The target offers a binder two kinds of surface side by side. One is greasy and aromatic, built from tryptophans and phenylalanines. The other is a helical face rich in charged and polar groups: histidines, glutamates and an arginine. A good partner must bury flat hydrophobic side chains against the first while meeting the charges and hydrogen-bonding groups of the second.

The target is the GyrI-like small molecule binding domain-containing protein from Syntrophobacter fumaroxidans, and the binder is a nanobody, a single antibody domain that makes contact mainly through three loops, CDR1 to CDR3. Every structure and every gain or loss described here was computed; none was measured in a laboratory.

Target sequence: MEPAAGVLVTTIDFKKQHKDLYRPPAGWPVLVDVPAMVFLMADGRGDPTKTPEFARTVETLFGIAYSLKSTFKKAGTFPDFVVPPLECLWWTDDSSSFSFRDLHSWRWTLMIRQPEHVEPVMVAEARKQLMVKKKDRALPDVRLEACEEGPAVQALHVGAYCDEHRTIEKMHALMMENGWIARGKHHEIYLNDPRRTVPEKLKTILRQPISRNE

Starting nanobody sequence: QVQLVESGGGSVQAGGSLRLSCVASGDTLSISIYGWFRQAPGKEREGVAALIYALFKTYYADSVKGRFTVSLDNAKNTVYLQMNSLKPEDTALYYCAAARARHPFGSSKSDWEYWGQGTQVTVSA

This is the structural model for those sequences.
Amino acid sequence: MEPAAGVLVTTIDFKKQHKDLYRPPAGWPVLVDVPAMVFLMADGRGDPTKTPEFARTVETLFGIAYSLKSTFKKAGTFPDFVVPPLECLWWTDDSSSFSFRDLHSWRWTLMIRQPEHVEPVMVAEARKQLMVKKKDRALPDVRLEACEEGPAVQALHVGAYCDEHRTIEKMHALMMENGWIARGKHHEIYLNDPRRTVPEKLKTILRQPISRNE
Amino acid sequence: QVQLVESGGGSVQAGGSLRLSCVASGDTLSISIYGWFRQAPGKEREGVAALIYALFKTYYADSVKGRFTVSLDNAKNTVYLQMNSLKPEDTALYYCAAARARHPFGSSKSDWEYWGQGTQVTVSA
């Protein structure tokens, strides 16, 4: 239901509206219940440090997100929103193609959360406009997809990405203490820009969906 | 620097079970993936099992799926390979291996970095 006429419609800022999901306490993992959310998503494969595909996909996702934000501000029909942090799901193929000889065979889905009123036709149009602006017909495919992770363990990692094992071990310990089984995909939420933040000050939310009765 | 020491090998009849242990020492908090490999006489060394605890995933070679289980006891810095329903073709020298954090933004290594000396498993008919 839209707010009544004359009621201020505030800018959507997911980090402020869902503090339990975006401001976990430093140090200790916690159980959270992650509701259904809608994301711009794009898939890829391989080592981000060896190919430009990852960086190009990140740029494309933000290009589309800011294009949607600009469109909504201009039209005035929906609330403005703060473009939320970049997120990524990380996994490896589990059926047949894990390689004992290539430890960089990760798959990834890059994501940016969107407000509910974003629809697929709006994303397709924003992508077309971005293709024209950048003069690039081979931009990554981007889809709009709903995702509900449900119960999950998450923790705030402060520090370099290569030190994430220290935080993941604490998450694993909590899961073992409670008999919770890992489910779904490893999820990272990048709260600051690694190009502008020294490694010691990076903040990344690590999230692992779980099953309580597996 | 990480050092890996395997134990638990031995001789067993077909259909039997063994549990291999690999104790890790040194800077073990930097390890994000453990693996078990094996090498039979006259054959190339092959991967058997891997545990990627950053992803909460385990992987197995097709020849051992359903029979072998890899696990980690962080309190003891020990990775295990539980081998059940052993067959003569499982006879090999078994190696523990490890690699440091493989976060795509910060990983500088793509290969197994640390190896144990191996422990012999012999399965008789």

Residues are numbered sequentially along each chain, not by an antibody numbering scheme. In the starting model, CDR2 lay over the target's Phe98, Phe100, Trp90 and Trp106 and reached the helical residues Ile168 and His172. CDR1 met His165, while CDR3 ran past Tyr161, Glu164 and Glu188. Each design below was compared with the incumbent, the best design up to that point.

Design 1: A50V

The mutation A50V, in CDR2, left the modelled interface essentially unchanged, and the starting design remained the incumbent. Ala50 packed against the target's Phe98 and Phe100, and Val50 did the same. Both side chains are small and hydrophobic, which probably explains why the exchange mattered so little.

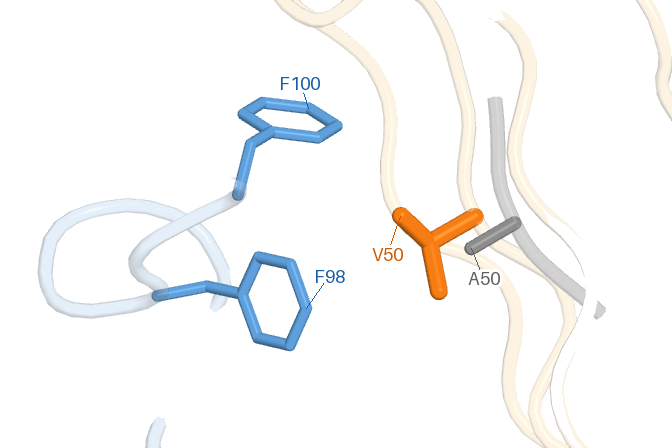
Close-up of A50V beside the target's Phe98 and Phe100, with the old side chain in gray, the new one in orange and the target's residues in blue. Only one of the repeated predictions is pictured each time, with dashes for its possible hydrogen bonds; the text counts only contacts that most of the models share.

Design 2: A54I/S107I

With A54I in CDR2 and S107I in CDR3, the modelled interface improved, and this design became the incumbent. Ala54 had made only slight contact with the target's Ile168 and His186; Ile54 packed firmly on Ile168. Ser107 had grazed His104, whereas Ile107 packed on Trp106 and its backbone hydrogen-bonded to His104. Larger hydrophobic side chains probably suited these greasy neighbours, but the two mutations were made together, so their shares cannot be separated.

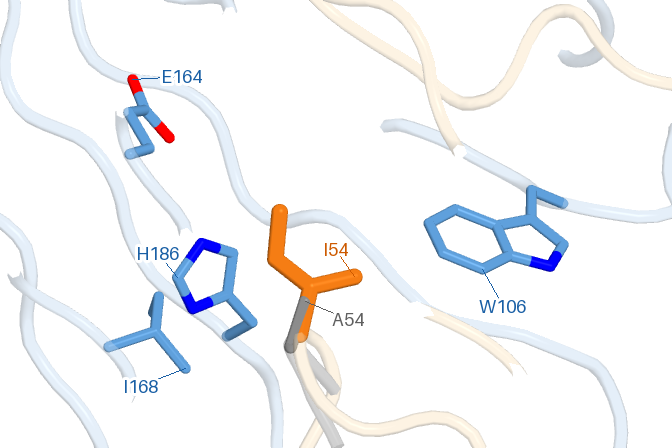
Close-up of A54I with the target's Trp106, Glu164, Ile168 and His186.

Design 3: L29I

The CDR1 mutation L29I produced no real change in the modelled interface, so the incumbent stood. Leu29 packed on the target's His165 and hydrogen-bonded to it through its backbone. Ile29 kept that backbone bond but packed on Arg166 instead. One hydrophobic side chain had replaced another of equal size, and neither could offer a charge or a hydrogen bond to these polar neighbours.

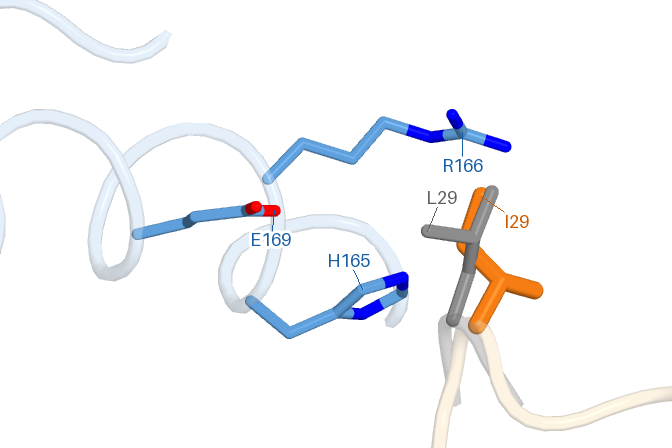
Close-up of L29I with the target's His165, Arg166 and Glu169.

Design 4: I52T/Y53I/P104R

Two CDR2 mutations, I52T and Y53I, were combined with P104R in CDR3, and the modelled interface deteriorated severely; the incumbent was retained. Ile52 had packed on the target's Phe98 and Trp106, and Tyr53 on Ile168, Glu169 and His172, while Pro104 only brushed Pro48. The model could no longer place the altered nanobody on the target with confidence, so there were no new contacts to interpret. Lost hydrophobic and aromatic packing may have contributed, but the blame cannot be divided among the three.

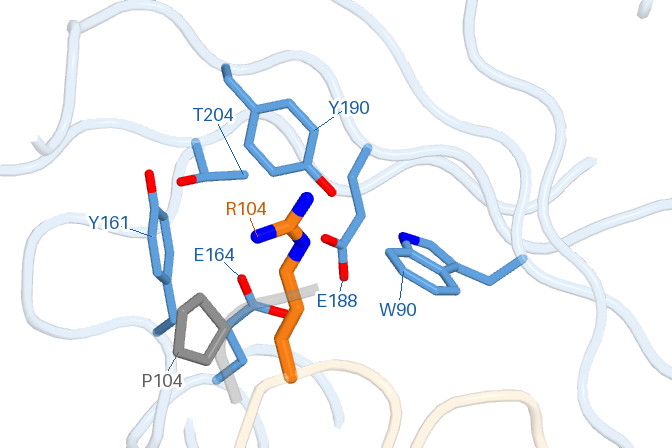
Close-up of P104R, laid onto the earlier design's pose, with the target's Trp90, Tyr161, Glu164, Glu188, Tyr190 and Thr204.

Design 5: S110N

S110N, in CDR3, brought the modelled interface out level with the incumbent, which was kept. Ser110 had packed on the target's His104 and hydrogen-bonded to it through its backbone. Asn110 gave up both contacts and packed on Leu103. The new contact may have offset the old ones, since both side chains are small and polar.

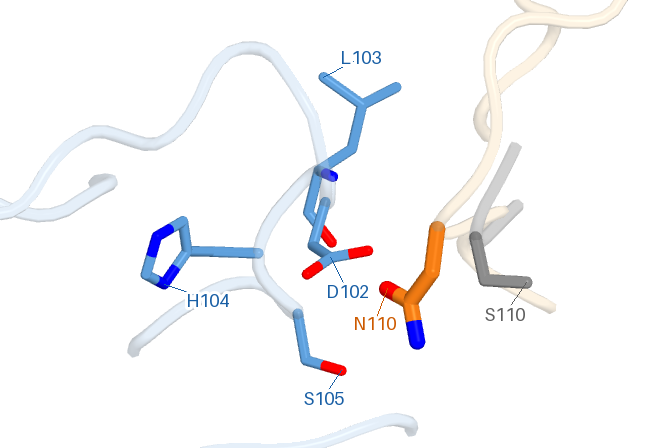
Close-up of S110N with the target's Asp102, Leu103, His104 and Ser105.

Design 6: L29D

Position 29 was changed again, this time by L29D, and the modelled interface improved. The design became the new incumbent. Asp29 preserved the backbone hydrogen bond and the packing that Leu29 had made with the target's His165. Its side chain added a hydrogen bond to His165 and a salt bridge with Arg166. The likely reason is charge: an acidic group answers the positive Arg166, which leucine and isoleucine cannot do.

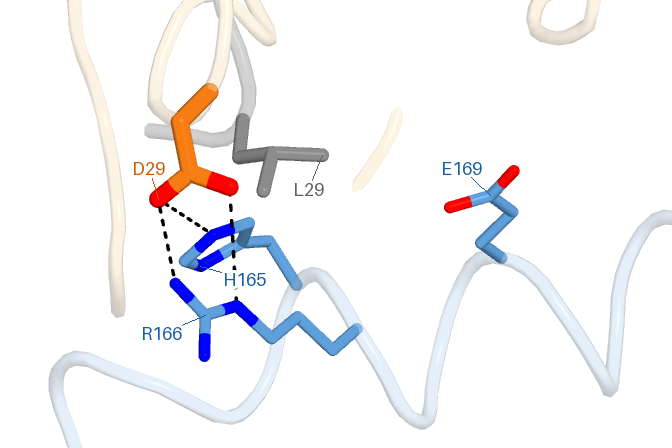
Close-up of L29D with the target's His165, Arg166 and Glu169.

Design 7: L55F

The modelled interface deteriorated with L55F, a CDR2 mutation, and the incumbent stayed in place. Phe55 packed on the same target residues as Leu55 had: Trp90, Trp106 and His186. The losses lay in CDR3, where Arg102 left His165, His103 lost its hydrogen bond to Glu164, and Pro104 left Trp106. Perhaps the larger ring crowded a site that leucine already filled, at the expense of the neighbouring loop.

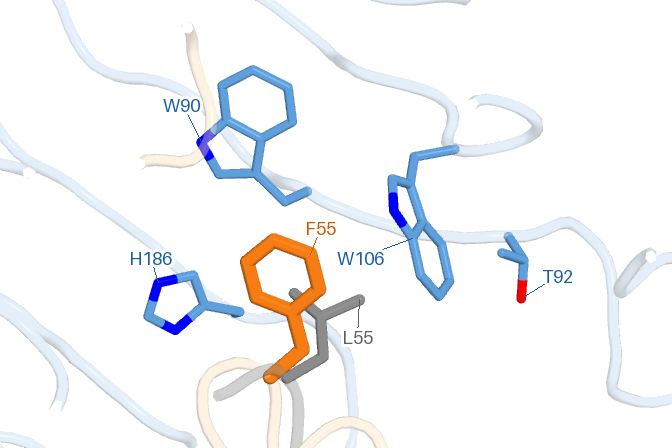
Close-up of L55F with the target's Trp90, Thr92, Trp106 and His186.

Design 8: Y53T

Y53T was a single mutation in CDR2, and with it the modelled interface deteriorated severely. The incumbent therefore kept Tyr53, which packed on the target's Ile168, Glu169 and His172 and also hydrogen-bonded to His172 through its backbone. With Thr53, no reliable placement on the target was predicted. Threonine is small and has no aromatic ring, so the loss of broad packing on this helix is a plausible cause.

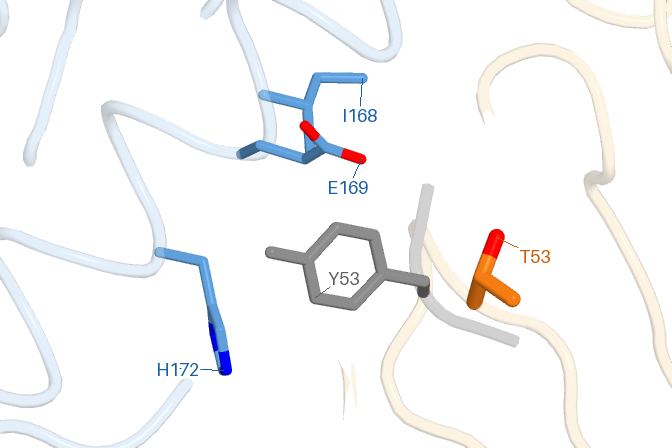
Close-up of Y53T with the target's Ile168, Glu169 and His172.

Design 9: K57Q

Exchanging a charged side chain for a neutral one in CDR2, K57Q improved the modelled interface and gave a new incumbent. Lys57 had touched the target's Gly184 only lightly, and Gln57 had no lasting contact at all. Elsewhere, Tyr53 even lost its packing on Ile168. The contacts do not explain this gain.

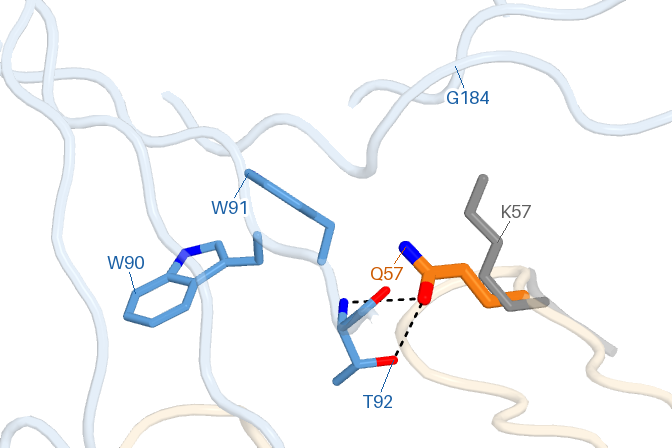
Close-up of K57Q with the target's Trp90, Trp91, Thr92 and Gly184.

Design 10: Y59W

In CDR2, Y59W made the modelled interface deteriorate, so the incumbent kept Tyr59. That tyrosine hydrogen-bonded to the target's Thr92 and packed on Phe98. Trp59 packed more widely, on Asp94, Ser95, Phe98 and Phe100, and its side chain hydrogen-bonded to the backbone of Asp94. Meanwhile, CDR3 lost several contacts, including those of Phe105 with Pro48 and Trp90. The bulkier side chain may have gained local contact at the cost of the fit elsewhere.

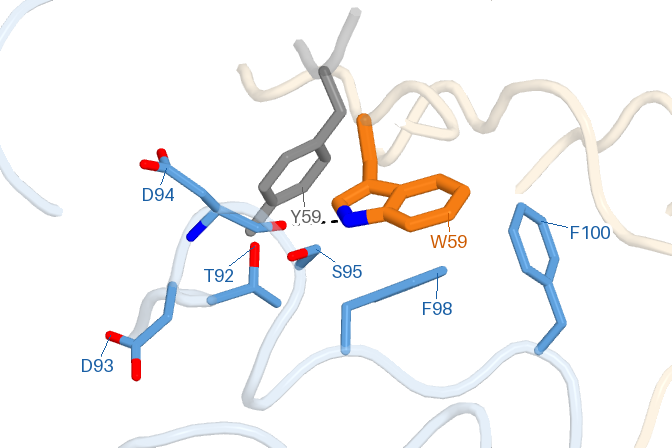
Close-up of Y59W with the target's Thr92, Asp93, Asp94, Ser95, Phe98 and Phe100.

Design 11: H103N/P104E/G106L

Three CDR3 mutations, H103N, P104E and G106L, were made together; the modelled interface deteriorated, and the incumbent was unchanged. His103 had packed on the target's Tyr161, Glu164 and Glu188 and hydrogen-bonded to both glutamates, but Asn103 made only glancing contacts. Pro104 had packed on Trp90 and Trp106; Glu104 turned to Tyr161. Leu106 did pack on those two tryptophans, where Gly106 had barely reached the target. That gain evidently did not compensate for the rest, though the harm cannot be assigned to one mutation.

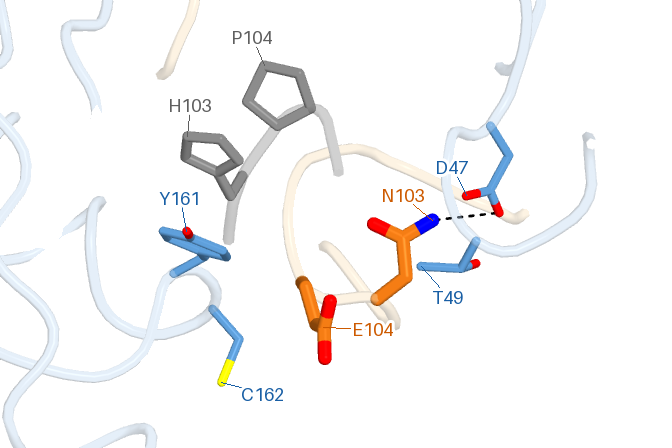
Close-up of H103N and P104E, with the old binder laid onto the new pose, beside the target's Asp47, Thr49, Tyr161 and Cys162.

Design 12: Q57L/Y59L

The paired CDR2 mutations Q57L and Y59L left the modelled interface about where it had been, and the incumbent was kept. Leu57 just touched the target's Thr92, where Gln57 had no steady contact. Leu59 kept Tyr59's packing on Phe98 but lost its hydrogen bond to Thr92. Retained hydrophobic packing may have been enough here, although one mutation could have masked the effect of the other.

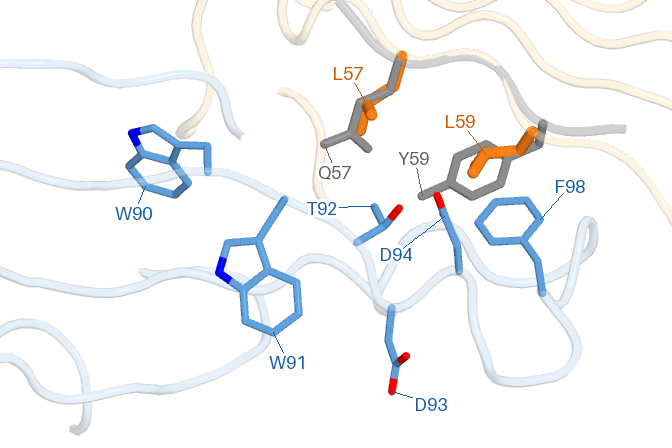
Close-up of Y59L and Q57L with the target's Trp90, Trp91, Thr92, Asp93, Asp94 and Phe98.

Design 13: H103F

H103F tested position 103 of CDR3 alone. The modelled interface deteriorated, leaving His103 in the incumbent. Phe103 abandoned the target's Tyr161, Glu164 and Glu188 and packed on Trp106. Phenylalanine's side chain cannot form the hydrogen bonds that histidine had made with the two glutamates, which probably accounts for at least part of the loss.

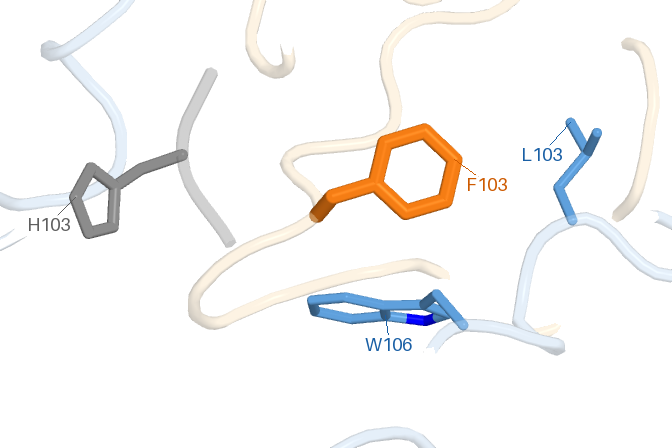
Close-up of H103F, with the old binder laid onto the new pose, beside the target's Leu103 and Trp106.

Design 14: P104N

Next to it in CDR3, P104N also caused the modelled interface to deteriorate, and the incumbent retained Pro104. The proline had packed on the target's Trp90 and Trp106. Asn104 lost both contacts and hydrogen-bonded to Tyr190 instead. A polar side chain is probably a poor substitute for a hydrophobic one between two tryptophans.

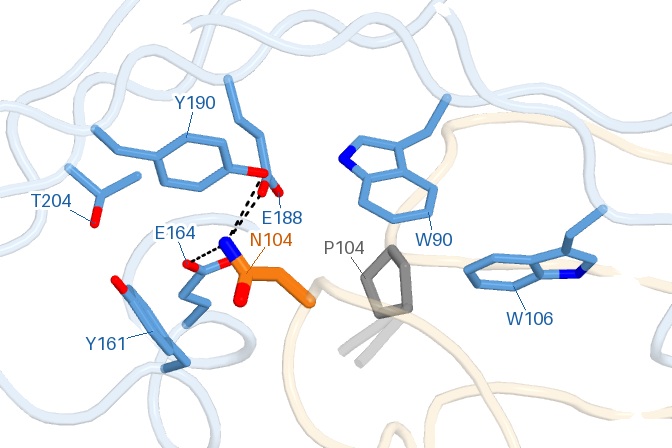
Close-up of P104N with the target's Trp90, Trp106, Tyr161, Glu164, Glu188, Tyr190 and Thr204.

Design 15: S30G/Y53W/S110G

S30G in CDR1, Y53W in CDR2 and S110G in CDR3 were introduced together. The modelled interface improved, and all three mutations passed into the new incumbent. Trp53 kept Tyr53's packing on the target's His172 and its backbone hydrogen bond there, but not the packing on Glu169. Gly110 formed a backbone-to-backbone hydrogen bond with Leu103, while Gly30 barely met His165. Tryptophan preserved the aromatic character of position 53, but the gain belongs to the set, not to any one member.

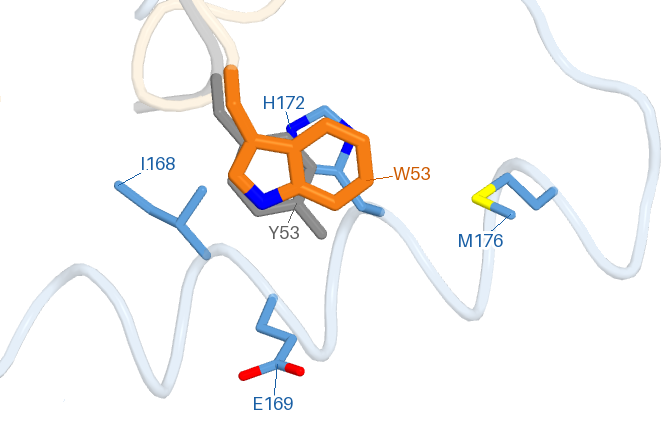
Close-up of Y53W with the target's Ile168, Glu169, His172 and Met176.

Design 16: W53P/Y59A

Under the CDR2 pair W53P and Y59A, the modelled interface deteriorated, and the incumbent was not replaced. Pro53 kept the backbone hydrogen bond to the target's His172 but lost Trp53's packing. Ala59 still packed on Asp94 and Phe98, yet lost Tyr59's contact with Ser95 and its hydrogen bond to Thr92. Two large aromatic side chains had been removed at once, a likely cause that cannot be split between them.

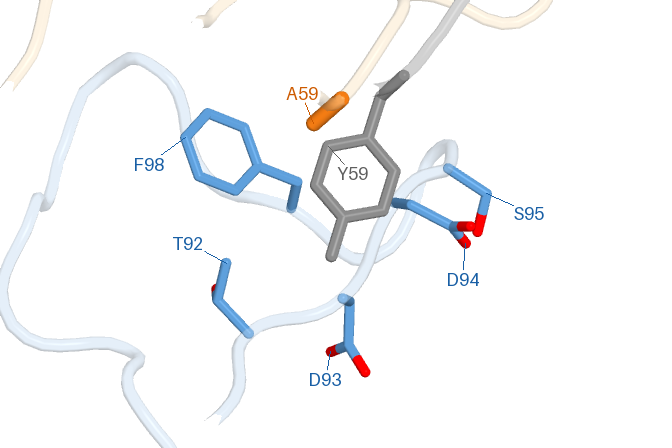
Close-up of Y59A with the target's Thr92, Asp93, Asp94, Ser95 and Phe98.

Design 17: A101H

A101H, in CDR3, made the modelled interface deteriorate severely, so the incumbent stood. Ala101 had only brushed the target's His165, whereas His101 packed on Trp106. Around it, Arg102 lost its backbone-to-backbone hydrogen bond with His165, Ile54 lost its packing on His165, and Phe56 lost its packing on His186. The larger side chain probably disturbed a place where only a small one fitted.

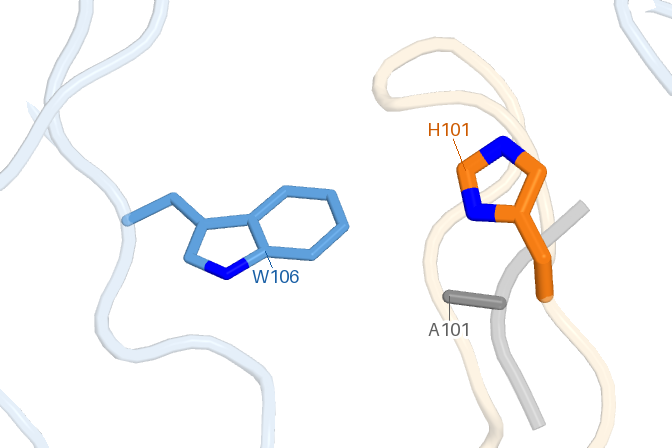
Close-up of A101H with the target's Trp106.

The final design

The best design overall was the incumbent set by design 15. It carried L29D, S30G, Y53W, A54I, K57Q, S107I and S110G, and its modelled interface was far better than that of the starting nanobody.

Final nanobody sequence: QVQLVESGGGSVQAGGSLRLSCVASGDTDGISIYGWFRQAPGKEREGVAALIWILFQTYYADSVKGRFTVSLDNAKNTVYLQMNSLKPEDTALYYCAAARARHPFGISKGDWEYWGQGTQVTVSA

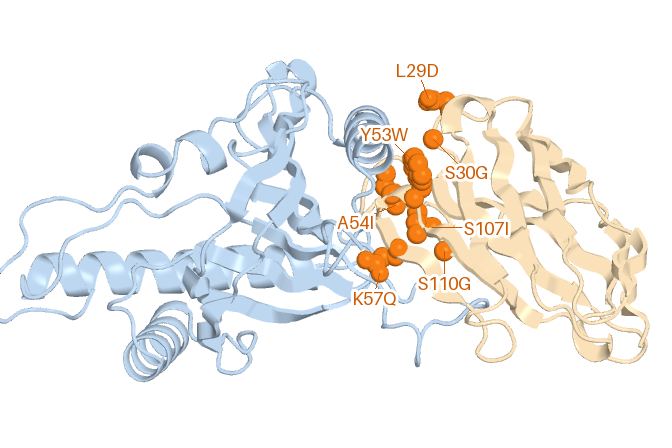
The whole final complex, with the target in pale blue, the binder in pale orange and the side chains that differ from the start as orange spheres.

What this target wants from a binder

The predictions favor matching each part of the surface in kind. At binder position 29, beside the target's His165 and Arg166, they favor an acidic side chain; leucine and isoleucine were equivalent to each other and weaker than aspartate. At position 53, against the helix bearing His172, they favor a large aromatic. Threonine alone was very damaging there, while the evidence against isoleucine and proline comes only from combined mutations.

Near Ile168 and Trp106, isoleucines at positions 54 and 107 were favorable as a pair. Leucine at 55 was better than phenylalanine, so more bulk is not always welcome. Position 59 suited tyrosine better than tryptophan; leucine was tolerated alongside a second mutation.

In CDR3, the predictions favor histidine at 103, near Tyr161 and the glutamates, and proline at 104, against the tryptophans. Every polar or charged replacement tried at 104 accompanied a loss, and asparagine did so alone. Position 101 should stay small.

Other positions were more forgiving. Valine matched alanine at 50, and asparagine matched serine at 110, where glycine also belonged to a favorable set. Glutamine was favored over lysine at 57, for reasons the contacts leave open.

The predictions therefore advise against trading aromatic packing for small side chains at 53, placing polar groups between the tryptophans, or forcing bulk into positions already well filled.